Researcher: The target is an FHA domain-containing protein from Amycolatopsis, possibly just one domain of it.

Target sequence: MDGAGRARLRELPAAGRLVIGRDAGADVALRHDGAASRSHAEITVGADGHVLADLGSRNGTFHNGERVGEPVPLSPGDLIRCGDTVLAVTSGGTPVSAVDGTTRS

Starting nanobody, numbered sequentially along the chain: QVKLEESGGGLVQAGGSLRLSCAASGRTFSIILMGWFRQTPGKERELVAAIFRRDGYTHYADSVKGRFTISRDNAKSTVYLQMNSLKPEDTAVYYCAAPLKGRPGFYWGPGTQVTVSS

Modeller: All structures and binding effects here are computed estimates, which only experiments could confirm.

Researcher: The first step makes two nanobody substitutions, L33→Y in CDR1 and H59→F in CDR2. What happens?

Modeller: The pair comes out behind in the prediction, so the start remains our reference, the best design so far. L33 lay against the target's N64 and L79, and H59 against its V86. The variant has no reliable placement, and neither substitution can be blamed separately.

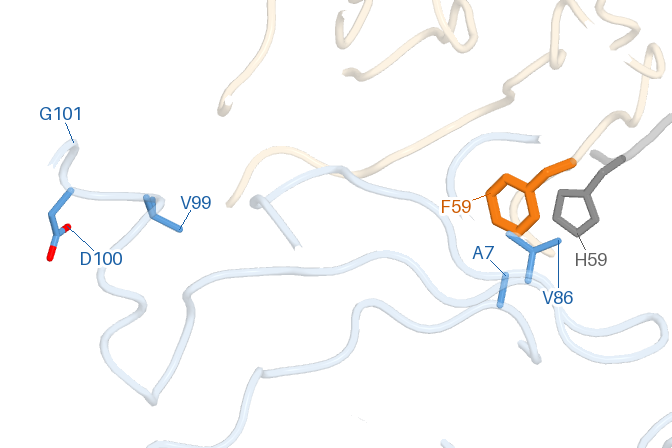
H59→F near target V86 and D100, with the old side chain gray, the new one orange and target residues blue. Here and below, any dashes link polar atoms that lie close in one sampled model; only those that persist from model to model count as bonds in the text.

Researcher: What about L33→V, Y57→F in CDR2 and F106→L in CDR3?

Modeller: These are predicted to strengthen binding, and the variant becomes the reference. F57 still rests against target R81 and D84, without tyrosine's hydrogen bond to the D84 backbone. The smaller V33 and L106 keep target N64 but give up their other contacts, including L79. A thinner set of contacts doesn't explain the gain, and the credit is shared.

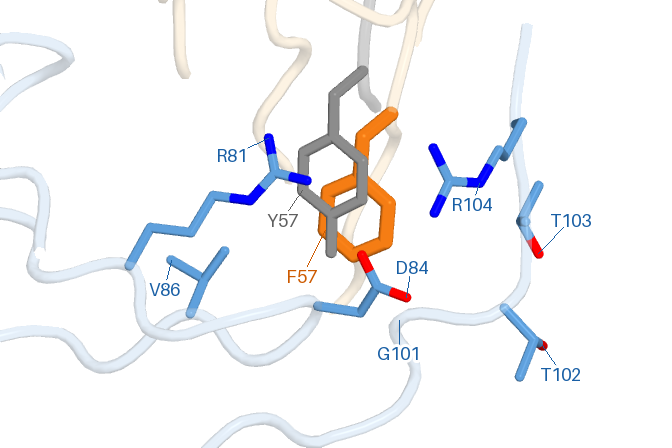
Y57→F beside target R81, D84 and V86.

Researcher: Next is P104→L in CDR3.

Modeller: It is far inferior by the score. In the reference, the backbone of P104 hydrogen-bonds to target N64, while the leucine variant finds no dependable pose. Proline's ring restricts the backbone, so it may hold the loop in shape for that bond.

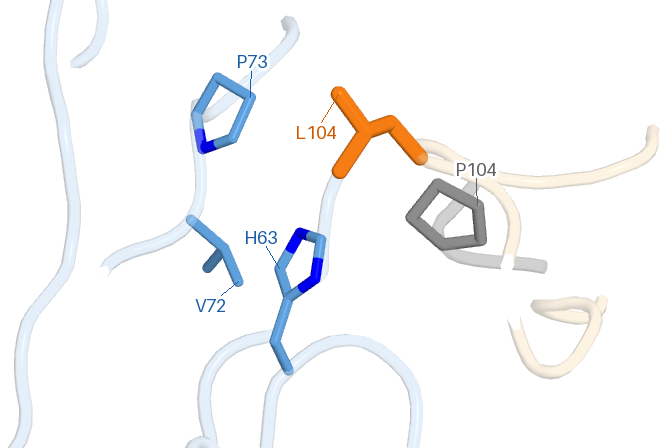
P104→L overlaid on the reference pose, near target H63, V72 and P73.

Researcher: And P104→D?

Modeller: Aspartate is predicted to destabilize the complex greatly, again leaving the pose uncertain. Since a greasy and a charged replacement fare alike, the likely cause is losing proline itself.

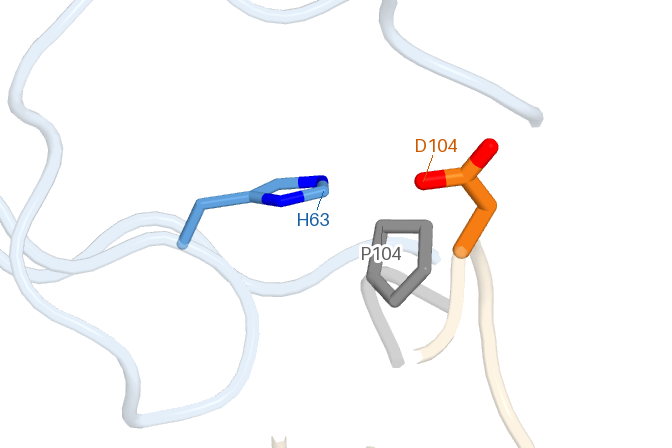
P104→D overlaid on the reference pose, near target H63.

Researcher: How do I32→Y in CDR1 and T58→S in CDR2 fare?

Modeller: They come out about level in the prediction, and the reference stays. Y32 covers target G65 and E66 as isoleucine did, and neither residue at 58 holds a steady contact. The nanobody's P99 settles against target N64, with no evident benefit.

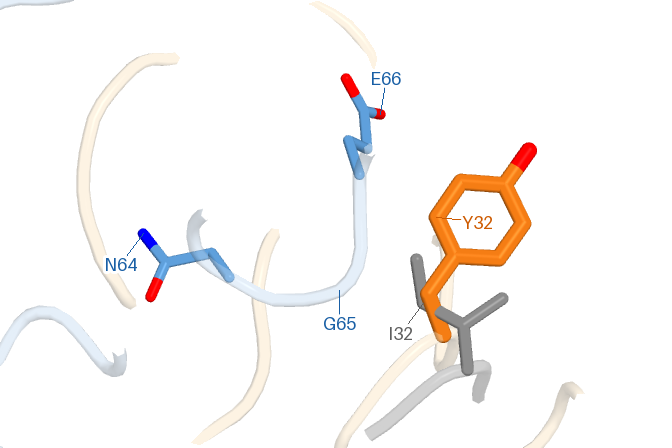
I32→Y beside target N64, G65 and E66.

Researcher: Suppose V33→S, H59→F and P104→L come together.

Modeller: That is expected to be a much weaker binder, with no trustworthy pose. The original residues met target N64 and V86. P104→L was already very costly alone, so this says little about the other two.

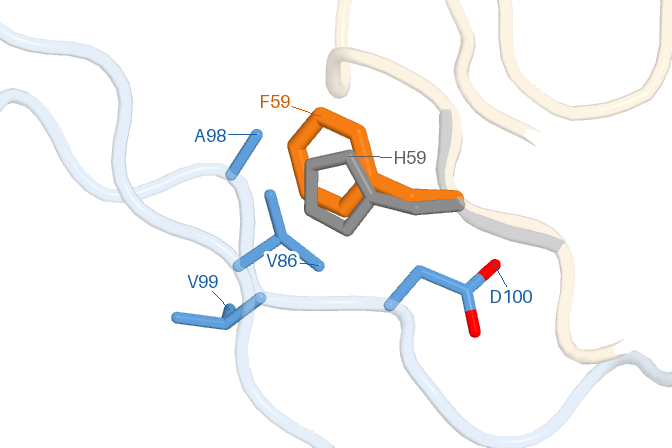
H59→F overlaid on the reference pose, near target V86 and D100.

Researcher: What does P99→G in CDR3 do?

Modeller: It comes out far ahead in the prediction and is carried forward. Both proline and glycine only graze target N64, but further along the loop, the backbone of nanobody G102 gains a hydrogen bond to target E66. Glycine's flexibility plausibly lets CDR3 reach that arrangement.

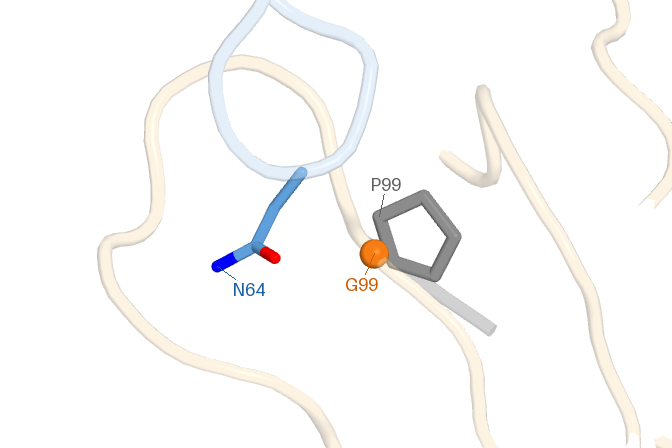
P99→G beside target N64.

Researcher: Now F52→R in CDR2.

Modeller: This is predicted to weaken binding sharply. F52 spans target G65, R81 and V86, and with arginine there is no credible pose. It probably suffers both from losing the flat ring and from bringing positive charge toward R81.

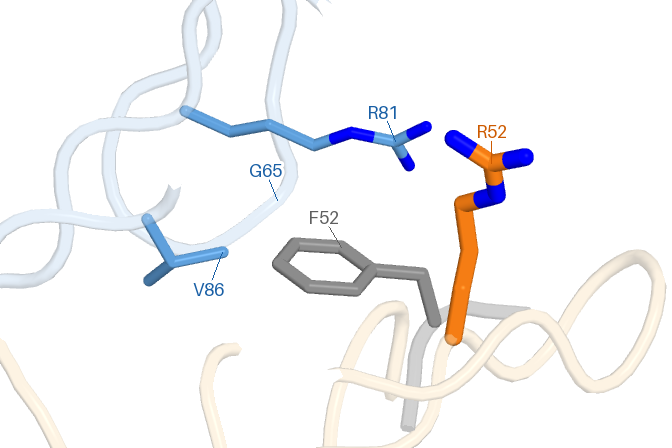
F52→R overlaid on the reference pose, near target G65, R81 and V86.

Researcher: Take I32→Q with G99→H and G102→K in CDR3.

Modeller: By the score, the trio is far inferior. H99 hydrogen-bonds to target N64 and the G77 backbone and touches D78 and L79, while K102 keeps the backbone bond to E66. But the pose shifts, Q32 only brushes the target, and framework F37 loses target L79. The new contacts may come at the expense of the overall fit.

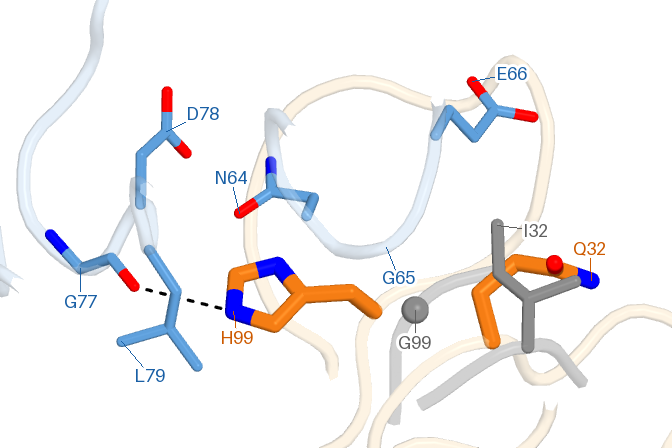
G99→H and I32→Q among target N64, G65, E66, G77, D78 and L79.

Researcher: What about D55→M in CDR2?

Modeller: The prediction puts it far behind. D55 forms a salt bridge with target R81, which uncharged methionine cannot replace, and no reliable pose emerges. That charge pair may help anchor CDR2.

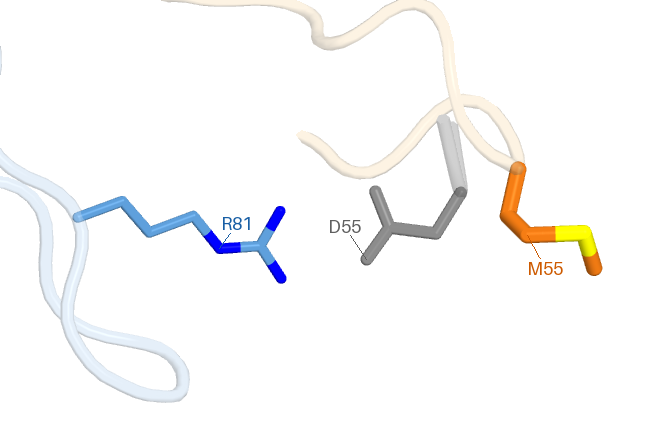
D55→M overlaid on the reference pose, near target R81.

Researcher: And F57→Y, restoring the starting residue?

Modeller: It is predicted to destabilize the complex substantially. Tyrosine keeps the contacts with target R81 and D84 and regains the hydrogen bond to the D84 backbone, so contacts don't explain the loss. Perhaps the bond fails to repay stripping water from the hydroxyl. In this background, the comparison isolates a preference for phenylalanine.

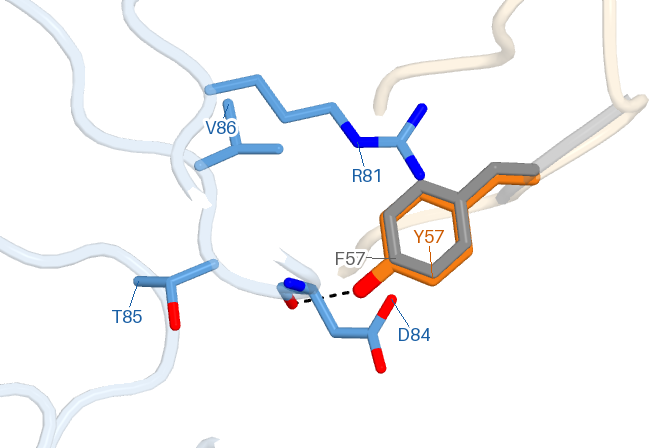
F57→Y beside target R81, D84, T85 and V86.

Researcher: The next step combines F52→A and D55→E.

Modeller: A much weaker binder is expected, and its placement is uncertain. Both original residues engage target R81. Alanine removes the ring, while glutamate keeps the charge on a longer arm. We can't tell whether glutamate alone would be tolerated.

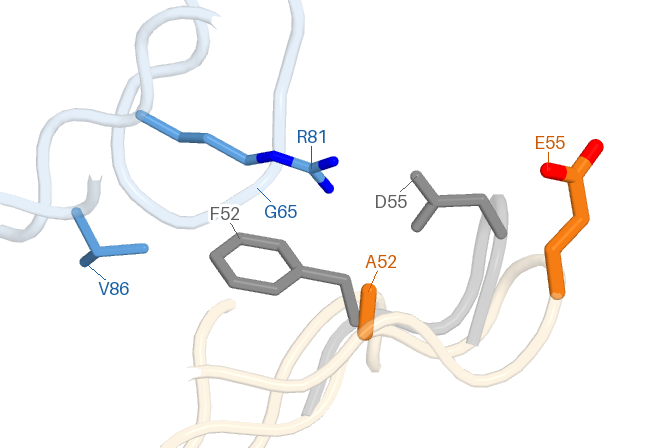
F52→A and D55→E overlaid on the reference pose, near target G65, R81 and V86.

Researcher: How about I32→L with L106→M?

Modeller: This pair is superior by the score and becomes the reference. L32 lies over target G65 and E66 as before. M106 keeps target N64 and also reaches L79. Its long, flexible, nonpolar side chain may suit that leucine, though neither substitution is tested alone.

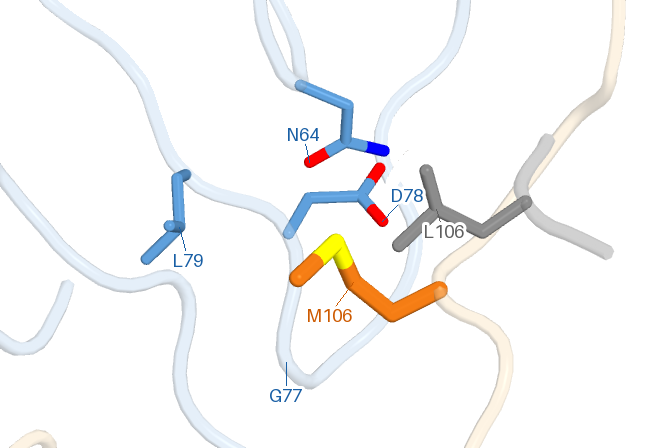
L106→M beside target N64, G77, D78 and L79.

Researcher: Then A50→W in CDR2, with H59→F?

Modeller: Binding is predicted to weaken greatly, with no convincing pose. A50 just skims target L79, and tryptophan may be too bulky for that space. However, H59→F also alters the contact with target V86, and every variant carrying it has lacked a reliable pose.

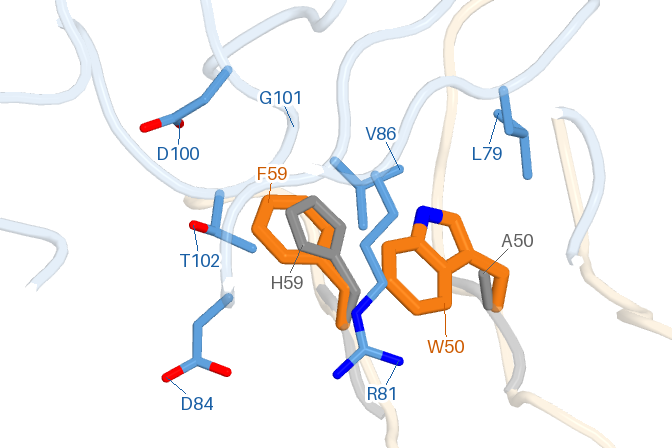
H59→F and A50→W overlaid on the reference pose, near target L79, R81, D84 and V86.

Researcher: What happens with F57→H and H59→R?

Modeller: They come out behind in the prediction. R59 keeps target V86 and adds a salt bridge and a backbone hydrogen bond with D84, but it also sits near the positive R81. H57 touches R81 and loses D84. Repulsion and reduced ring contact could outweigh the new bonds.

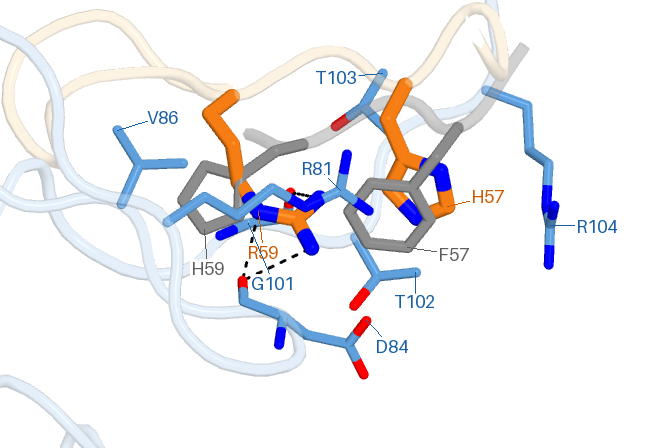
H59→R and F57→H beside target R81, D84 and V86.

Researcher: Try F52→V.

Modeller: Valine is far inferior by the score. It hardly reaches target R81 and loses G65 and V86. The pose shifts, and nanobody R54 leaves target F62. Being nonpolar is apparently not enough here.

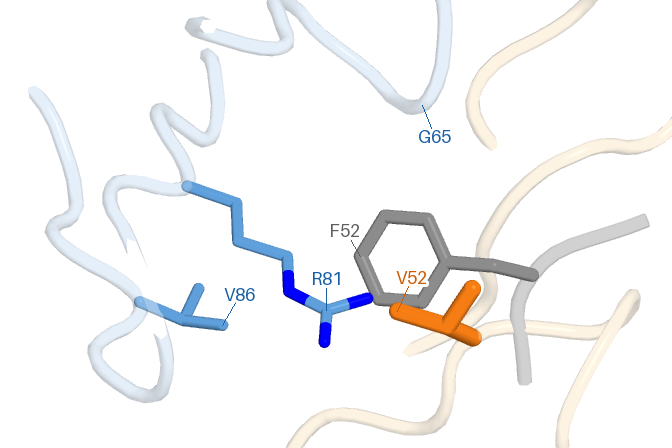
F52→V beside target G65, R81 and V86.

Researcher: And V33→L with L100→I and M106→A in CDR3?

Modeller: Together they are predicted to destabilize the complex severely, and the pose moves. L33 keeps target N64 and G65, and residue 100 remains marginal. A106 loses target L79 and only grazes N64 and D78. That lost packing is a plausible cause, though it isn't isolated.

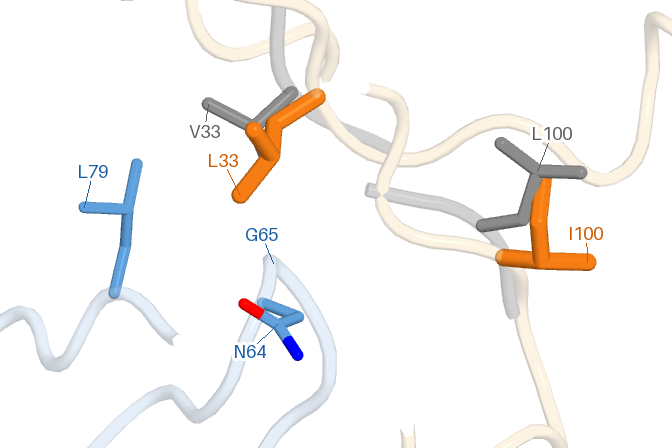
V33→L and L100→I near target N64, G65 and L79.

Researcher: What does D55→S do?

Modeller: It is expected to be a weaker binder, though by less than the methionine variant. Serine makes no lasting contact, so the salt bridge to target R81 disappears, and nanobody R54 again leaves target F62. Both uncharged replacements point to the value of aspartate's charge.

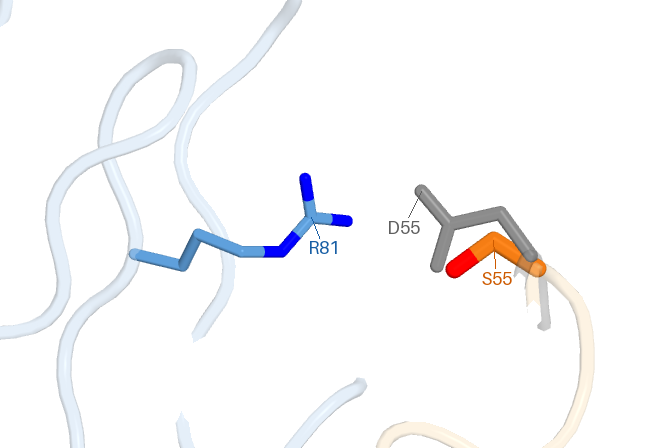
D55→S near target R81.

Researcher: And F52→L?

Modeller: Leucine comes out far behind in the prediction. It retains target R81 but loses G65 and V86, and the pose shifts. Along with the other replacements, this suggests that the site needs the breadth of the aromatic ring.

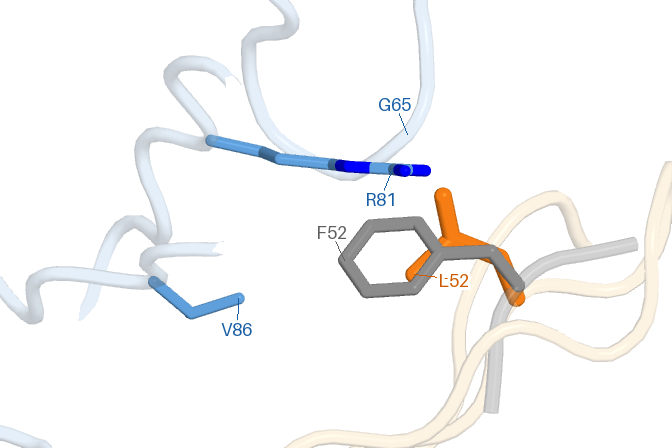
F52→L beside target G65, R81 and V86.

Researcher: Which design is best overall?

Modeller: The one carrying I32→L, L33→V, Y57→F, P99→G and F106→M. It is expected to be a much stronger binder than the start, and its interface is predicted with confidence.

Final sequence: QVKLEESGGGLVQAGGSLRLSCAASGRTFSILVMGWFRQTPGKERELVAAIFRRDGFTHYADSVKGRFTISRDNAKSTVYLQMNSLKPEDTAVYYCAAGLKGRPGMYWGPGTQVTVSS

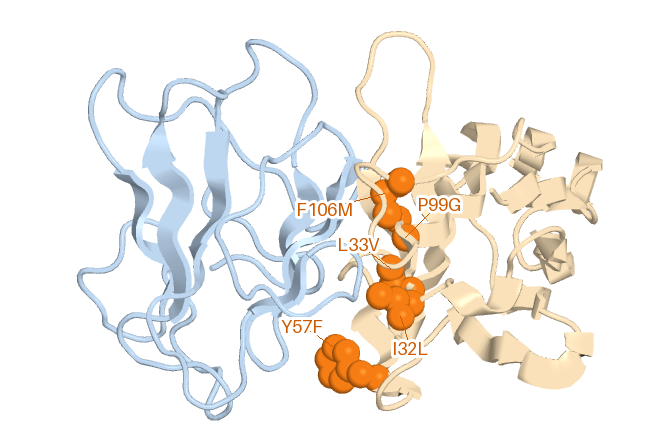
The whole final complex, with the target pale blue, the nanobody pale orange and side chains that differ from the start as orange spheres.

Researcher: So what does this target want from a binder?

Modeller: Around target R81, D84 and V86, the predictions favor phenylalanine at nanobody positions 52 and 57 and aspartate at 55 for the salt bridge. H59 is best kept against V86, although its replacements never come alone.

Along target N64, G65, E66 and L79, they favor nonpolar side chains: L32, V33 and M106, supported by framework F37 and L47. The evidence for the first three comes from combined substitutions. In CDR3, glycine at 99 and proline at 104 appear to give the right mix of freedom and stiffness for backbone hydrogen bonds to the target.

They disfavor smaller or positive residues at 52, losing the charge at 55, a hydroxyl on the ring at 57 and replacing P104. Extra hydrogen bonds are no guarantee either, as several variants gain them and still have weaker predicted binding.